# Fitting a nanobody to an XRE family transcriptional regulator

The target is an XRE family transcriptional regulator from Methylobacterium, or possibly one domain of it.

Target sequence: MITLTRPVFTPQDLQEVLRVRIEEAGSARVAAAALSVSAAYMLDVRHGRRPASRRLLAALGLELAIVPVEPMEGARHVA

Starting nanobody: DVQLVESGGGLVQPGGSLRLSCAASESIFILFTMAWYRQGPGEQRELVAVISGSGSADYADSVKGRFTISRDNAKNMVYLLMSNLRPEDTAVYYCNRYKRRPWGQGTQVTVSS

In silico complex, binder last:
Amino acid sequence: MITLTRPVFTPQDLQEVLRVRIEEAGSARVAAAALSVSAAYMLDVRHGRRPASRRLLAALGLELAIVPVEPMEGARHVA
Amino acid sequence: DVQLVESGGGLVQPGGSLRLSCAASESIFILFTMAWYRQGPGEQRELVAVISGSGSADYADSVKGRFTISRDNAKNMVYLLMSNLRPEDTAVYYCNRYKRRPWGQGTQVTVSS
Repeated sequence: MITLTRPVFTPQDLQEVLRVRIEEAGSARVAAAALSVSAAYMLDVRHGRRPASRRLLAALGLELAIVPVEPMEGARHVA
Repeated sequence: DVQLVESGGGLVQPGGSLRLSCAASESIFILFTMAWYRQGPGEQRELVAVISGSGSADYADSVKGRFTISRDNAKNMVYLLMSNLRPEDTAVYYCNRYKRRPWGQGTQVTVSS
């Protein structure tokens, strides 16, 4: 059995993180600049219209993971 | 269900130390900037310390050199180590995501001789 020692996050979790970053920065423009992406792209990811690139994930300290189907709880791909 | 529970407060003498704990119910909080705030008797709530998801910390001038904010992301915990406590540090201390509600109950710290 593979035991995951680090948390795994869903695409919905990523969307919430971006929402929070925009709130903390005061605007999507400022938040996106801090992550070196365009505001339009950041908003598309925040709203689930586009998947996050590897570069965006790395800027947030994240990477894509392949996880087993079992267990179902909390084990998800980050798109 | 996003909950934050503060603990570790109490009565201490001037010059004493306490460590406050903040337990988050969800691991997503390891990605957020977290903060400790306090509200003393008759005072407005003030920011005490912040810590980024990566562990970079900053402090209010009134507590620099005496307080240390830290986090243990494996345990989903944020801490505030308070040293050399003074009567003016008496307050209810609250943990929250930086610039966000909701507020928990807080934990009372009372510094008196």

The site centres on a target helix bearing the hydrophobic V17 and V20 among the charged D13, E16, R19, R21, E23 and E24. Nearby lie the loop residues P7, F9 and L62, and the helical L60. The nanobody starts with CDR1 against the hydrophobic groups and CDR3 near R19, E23 and E24. Numbering is sequential along each chain, without an antibody scheme.

All structures and binding effects here are computed, not measured, and may be mistaken.

## CDR3 beside the charged helix

The first variant is R100->G. The binder's R100, in CDR3, sits close to the target's R19, which is also positive. The predicted effect on binding is an improvement. G100 makes no lasting contact, while the binder's S27, already touching the target's P7, now reaches F9 too. Relief of charge repulsion is the likely reason, though glycine may also let the loop settle differently. This variant becomes the running best.

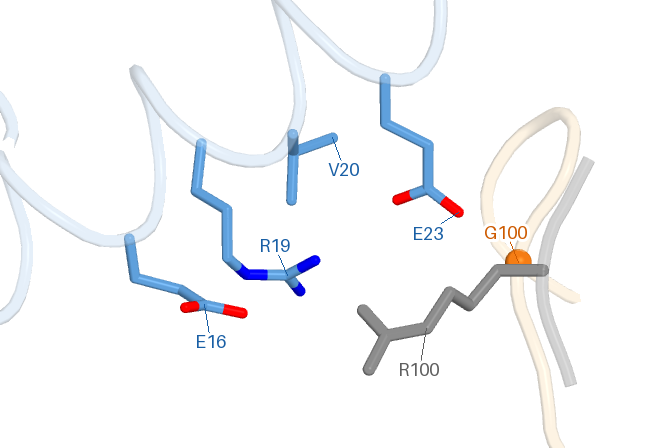
R100->G near the target's E16, R19, V20 and E23, with the old side chain gray, the new one orange and target residues blue. In every panel, a dashed line is a polar contact in that particular model; the text counts only contacts that most of the models share.

## CDR1 and the hydrophobic patch

Consider S27->M + I30->Y. Both original CDR1 residues lie against the target's P7 and F9. Relative to the running best, predicted affinity is sharply lowered. No reliable bound arrangement emerges, so there are no new contacts to read. Two larger side chains may crowd this loop, but their effects cannot be separated.

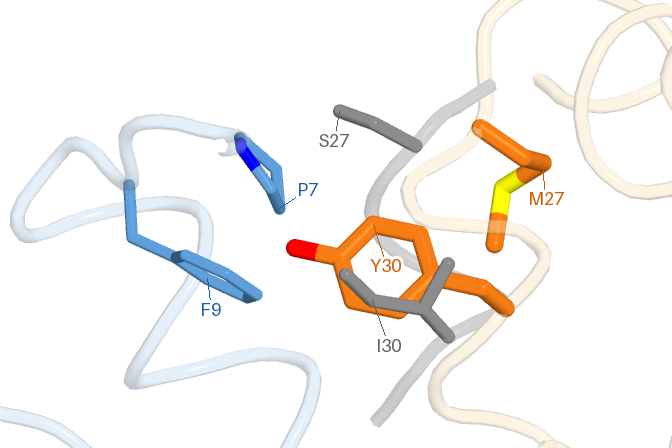
S27->M + I30->Y with the target's P7 and F9.

Next comes I28->L, at a CDR1 residue resting on the target's D13, E16 and V17. Modelled binding worsens. Leucine keeps D13 and E16 but trades V17 for F9. The two side chains are isomers, so shape probably matters here: isoleucine branches nearer the backbone and seems to fit the helix better.

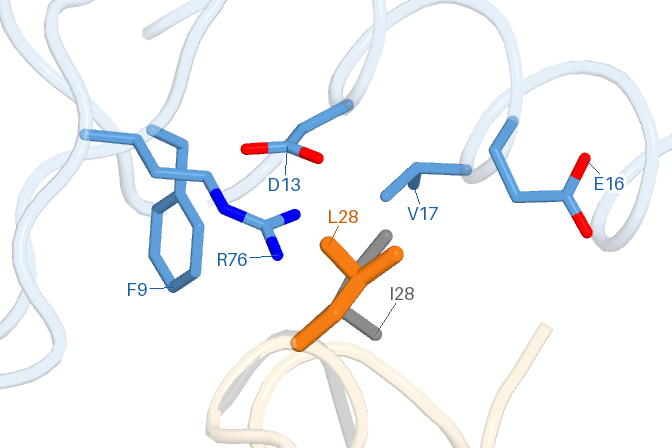
I28->L among the target's F9, D13, E16 and V17.

L31->I makes the reverse swap at a CDR1 residue nestled among the target's F9, V17 and L62. The prediction is a much worse binder. The model cannot place it on the target with confidence. L31 bridges hydrophobic groups from separate parts of the target chain, and moving its branch point may spoil that fit.

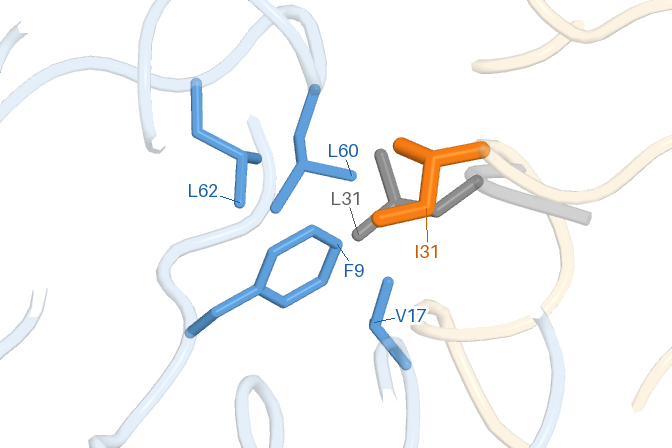
L31->I among the target's F9, V17, L60 and L62.

Through I30->M + F32->L, the binder changes at two CDR1 positions, the first touching the target's P7 and F9, the second V17 and V20. Its expected affinity falls. Both replacements keep those partners, although the binder's S27 loses P7. Flexible methionine and smaller leucine may cover the same surface less snugly, and either could be responsible.

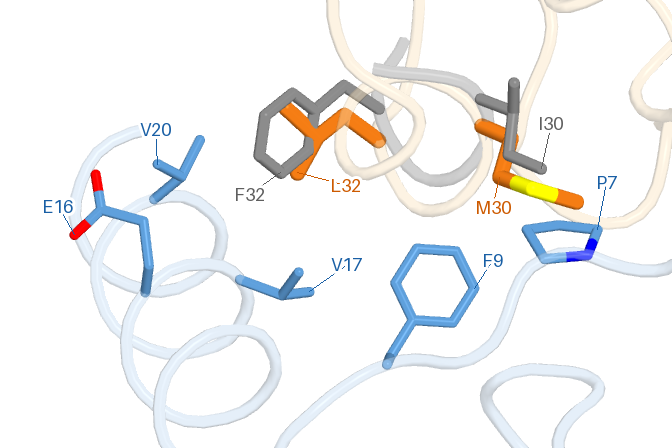
I30->M + F32->L with the target's P7, F9, V17 and V20.

## The flanks of the site

S27->H + R97->G alters both flanks. The binder's S27 touches the target's P7 and F9, while R97, in CDR3, lies on V20 and forms a salt bridge with E23, despite being near R19. A severe impairment is predicted, and the complex has no dependable structure. Glycine can supply neither the packing nor the salt bridge, which is a plausible cause, but the bulkier histidine may contribute.

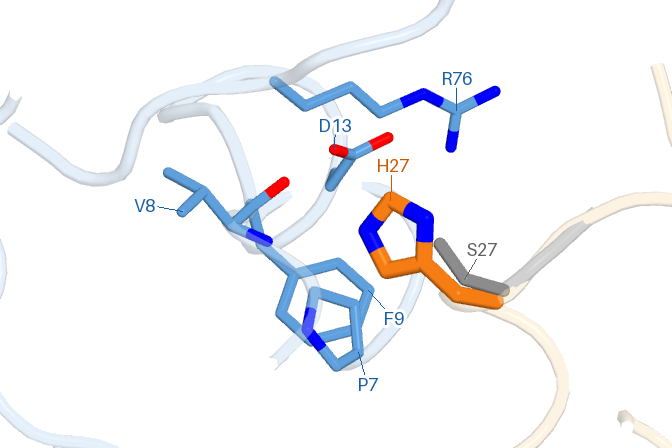
S27->H near the target's P7, V8 and F9, with the variant overlaid on the earlier design's pose.

Now take S27->T + G53->D. The binder's S27 lies against the target's P7 and F9, and G53, in CDR2, has no consistent partner. Computed affinity is raised over the running best. D53 forms a salt bridge with the target's R21, and T27 touches P7, with F9 also in contact in later models of this design. The new charge pair is an attractive explanation, although threonine's extra methyl group may help too. Both mutations join R100->G in the running best.

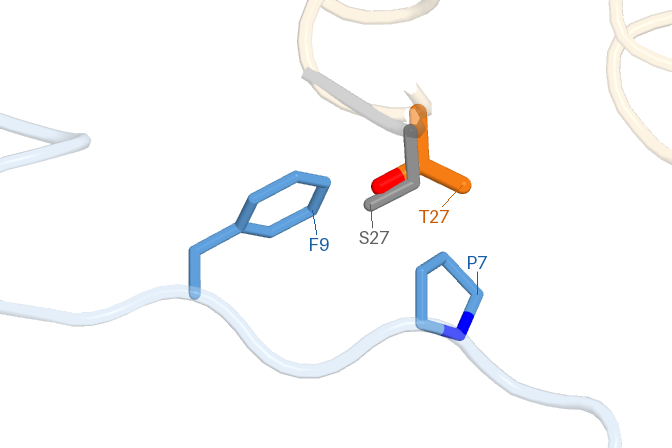
S27->T beside the target's P7 and F9.

## Along the helix face

The next variant is I28->R + F32->I. The binder's I28 meets the target's D13, E16 and V17, and F32 covers V17 and V20. Predicted binding worsens greatly. R28 touches F9 and E16 but gives up D13 and V17, I32 retains both valines, and the binder's T33 gains a hydrogen bond to E24. Arginine might seem suited to acidic neighbours, yet no salt bridge appears. Poorer hydrophobic packing at either position could explain the loss.

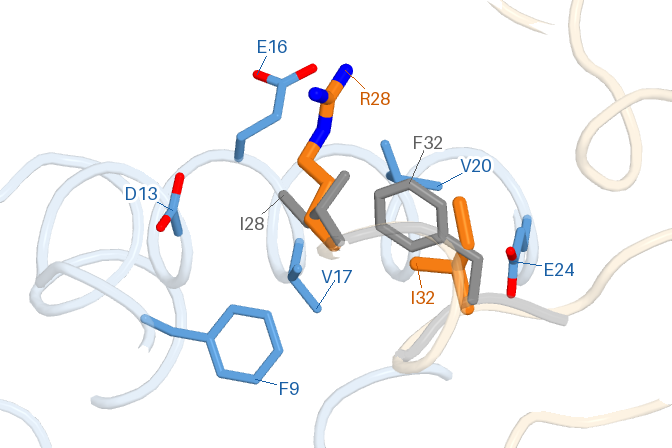
I28->R + F32->I with the target's F9, D13, E16, V17, V20 and E24.

Y98->N shrinks a CDR3 residue that, in the running best, leans on the target's E24. No real change in binding is predicted. Asparagine still touches E24, suggesting that this contact does not need an aromatic ring. The running best keeps Y98.

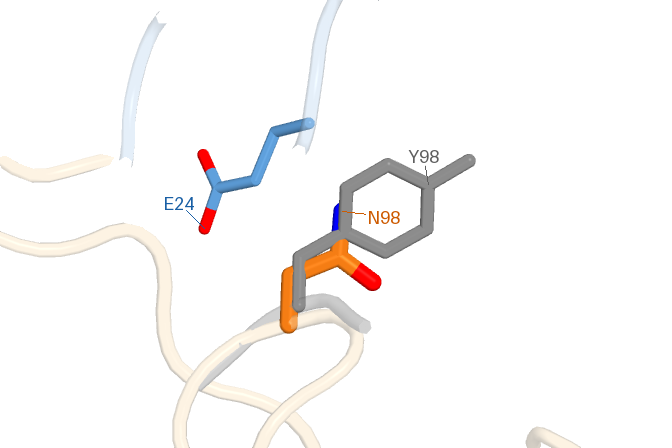
Y98->N beside the target's E24.

With F32->Y + Y98->H, the binder changes one ring over the target's V17 and V20 and another against E24. Its modelled affinity falls steeply. Y32 stays on both valines, H98 only grazes E24, and the binder's I28 shifts from E16 to F9. Since position 98 tolerates asparagine, suspicion falls on the hydroxyl added beside a hydrophobic surface, though histidine may share the blame.

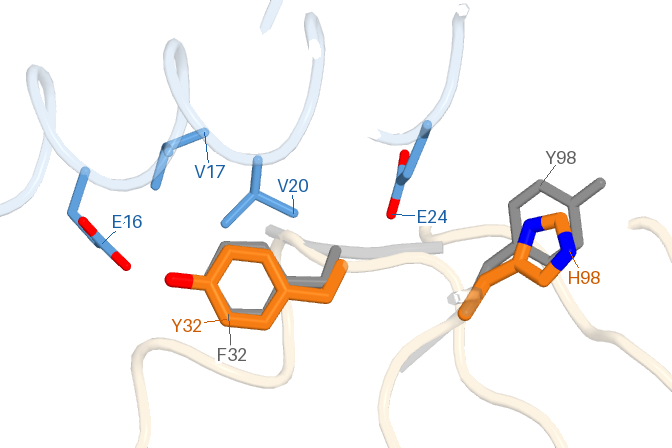
F32->Y + Y98->H with the target's E16, V17, V20 and E24.

I28->D + R97->W replaces the binder's contact with the target's D13, E16 and V17, along with the arginine that lies on V20 and pairs with E23. The forecast is a major impairment, with no credible docking to inspect. Aspartate would bring negative charge toward two acidic residues, and tryptophan cannot form the salt bridge. Either could be costly.

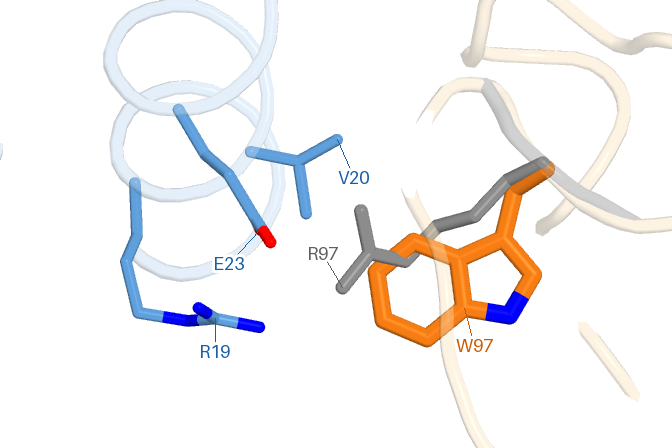
R97->W near the target's R19, V20 and E23, with the variant overlaid on the earlier design's pose.

Consider F32->Y + T33->V, in CDR1. The binder's F32 covers the target's V17 and V20, and the backbone of T33 hydrogen-bonds to E24. Predicted affinity is lowered. Y32 keeps its partners, and V33 preserves the backbone bond while adding side-chain contact with E24. In CDR3, K99 moves its hydrogen bond from the backbone of E24 to that of E23, which it also rests against. The binder's I28 again swaps E16 for F9. That shift in both tyrosine variants suggests that Y32 nudges CDR1, although neither tests it alone.

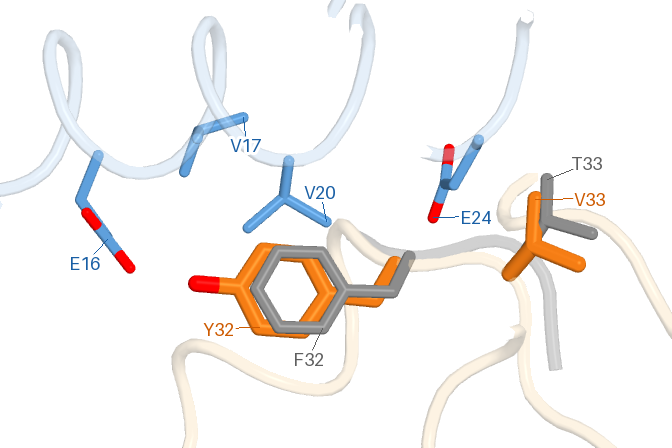
F32->Y + T33->V with the target's E16, V17, V20 and E24.

F32->H changes only the binder's ring over the target's V17 and V20. Computed binding worsens drastically, and the nanobody's placement becomes uncertain. This single mutation shows that aromatic character is not enough. The valines offer histidine's nitrogens no side-chain hydrogen bonds, and they probably favor phenylalanine's larger, nonpolar ring.

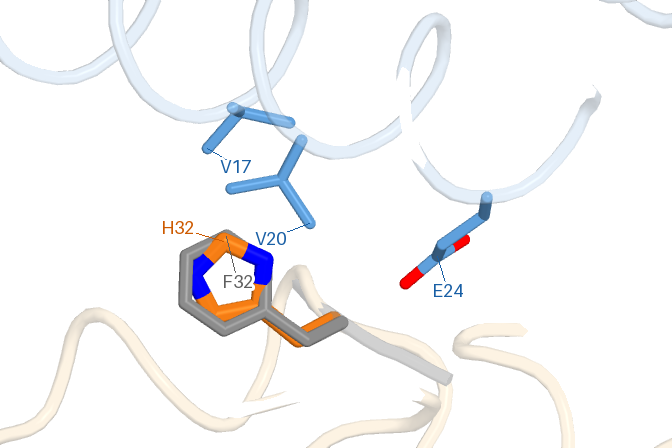
F32->H near the target's V17, V20 and E24.

## In and around the binding loops

M34->R changes a CDR1 residue with no stable contact to the target. The prediction is a better binder. R34 makes no such contact either, so the contacts do not explain the gain. An indirect effect on the loops or on overall charge is possible. R34 is carried into the running best.

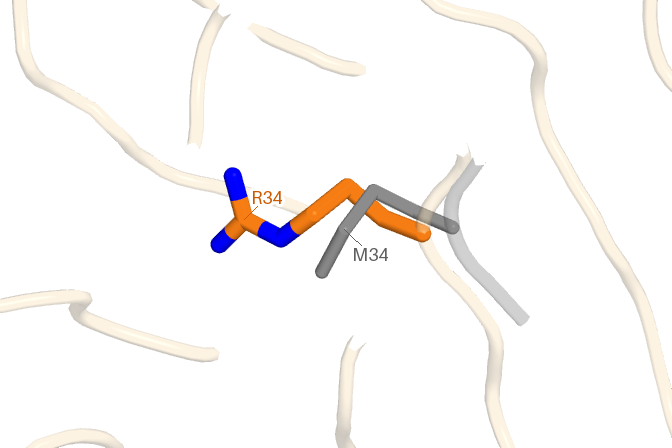
M34->R, with no target residue near enough to be drawn.

Through I30->F, the binder gains a ring where isoleucine touches the target's P7 and F9. Its expected affinity drops a long way. F30 keeps only F9, and the binder's T27 loses F9. New hydrogen bonds, from the backbone of the binder's L31 to R21 and from T33 to E24, evidently do not compensate. The ring probably disturbs how CDR1 sits against the target's loop.

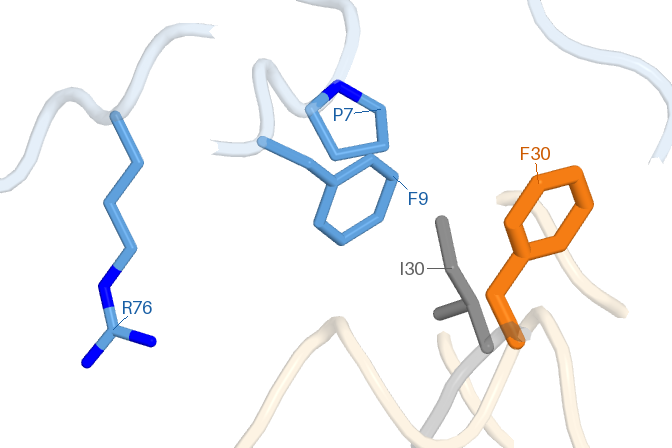
I30->F near the target's P7, F9 and R76.

A57->T + Y98->R changes a CDR2 residue without a regular partner and the CDR3 residue resting on the target's E24. The predicted result is a wash. T57 remains uninvolved, while R98 touches E24 and hydrogen-bonds to it through the backbone. The binder's R97 gains a salt bridge with E24, but T27 loses P7. Gains and losses may cancel, and neither mutation is kept.

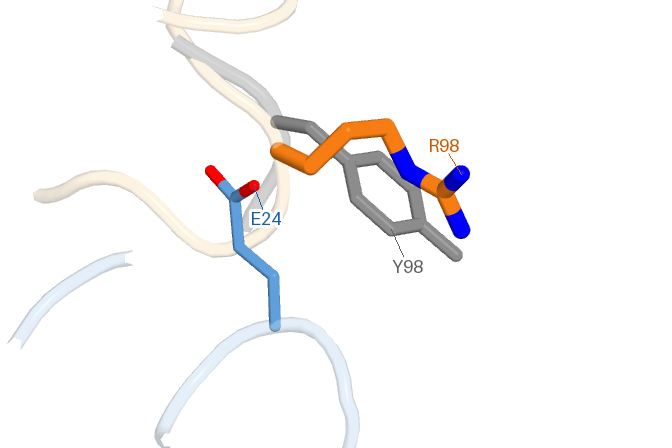
Y98->R beside the target's E24.

Consider T27->S + I28->N, where the binder's T27 touches the target's P7 and F9, and I28 lies on D13, E16 and V17. Modelled affinity is greatly lowered, and no trustworthy complex forms. Serine is compatible with the interface in earlier designs, so asparagine is the likelier cause, perhaps because its polar amide cannot replace isoleucine's packing.

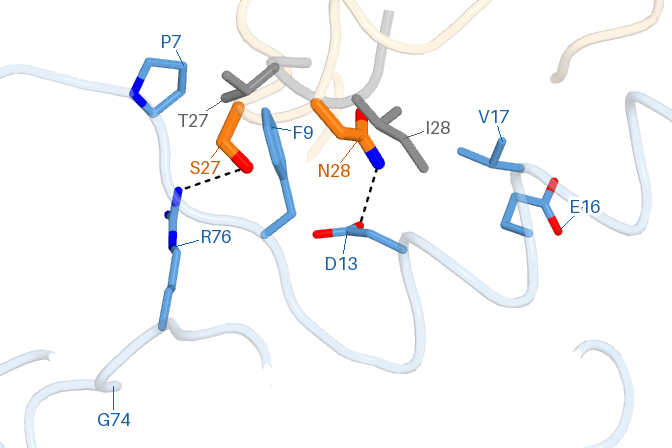
T27->S + I28->N with the target's P7, F9, D13, E16 and V17.

## The interface as a whole

The best design carries S27->T + M34->R + G53->D + R100->G. It is predicted to bind far better than the starting nanobody, with moderate confidence in the modelled interface.

Final sequence: DVQLVESGGGLVQPGGSLRLSCAASETIFILFTRAWYRQGPGEQRELVAVISDSGSADYADSVKGRFTISRDNAKNMVYLLMSNLRPEDTAVYYCNRYKGRPWGQGTQVTVSS

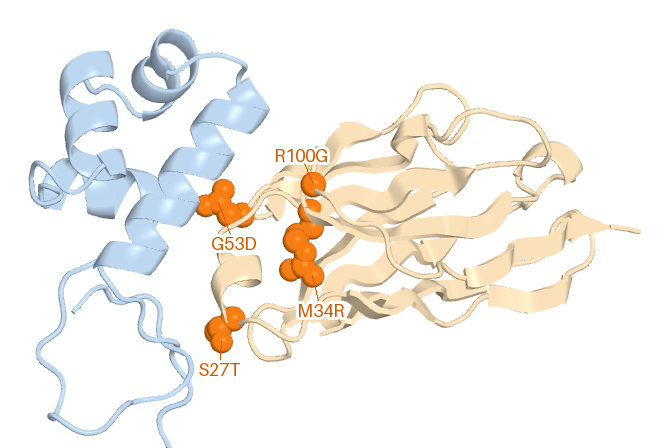
The final complex, with the target pale blue, the binder pale orange and side chains that differ from the start as orange spheres.

The predictions favor a closely fitted hydrophobic CDR1: I28 on the target's D13, E16 and V17, I30 on P7 and F9, L31 among F9, V17 and L62, and F32 over V17 and V20. Every variant that alters one of these fares worse, even when it merely exchanges leucine and isoleucine. Extra bulk at position 30 and polar groups at 28 or 32 are best avoided. A small serine or threonine suits position 27, although larger residues there appear only alongside other mutations.

Around that core, the predictions favor matching charges: the binder's R97 with the target's E23, D53 with R21, and no arginine at position 100 beside R19. The binder's K99 hydrogen-bonds to the backbone of E24, and position 98 accepts tyrosine, asparagine or arginine against that residue. R34 is favored for reasons the contacts leave open. Added hydrogen bonds at the edge do not appear to make up for a disturbed hydrophobic core.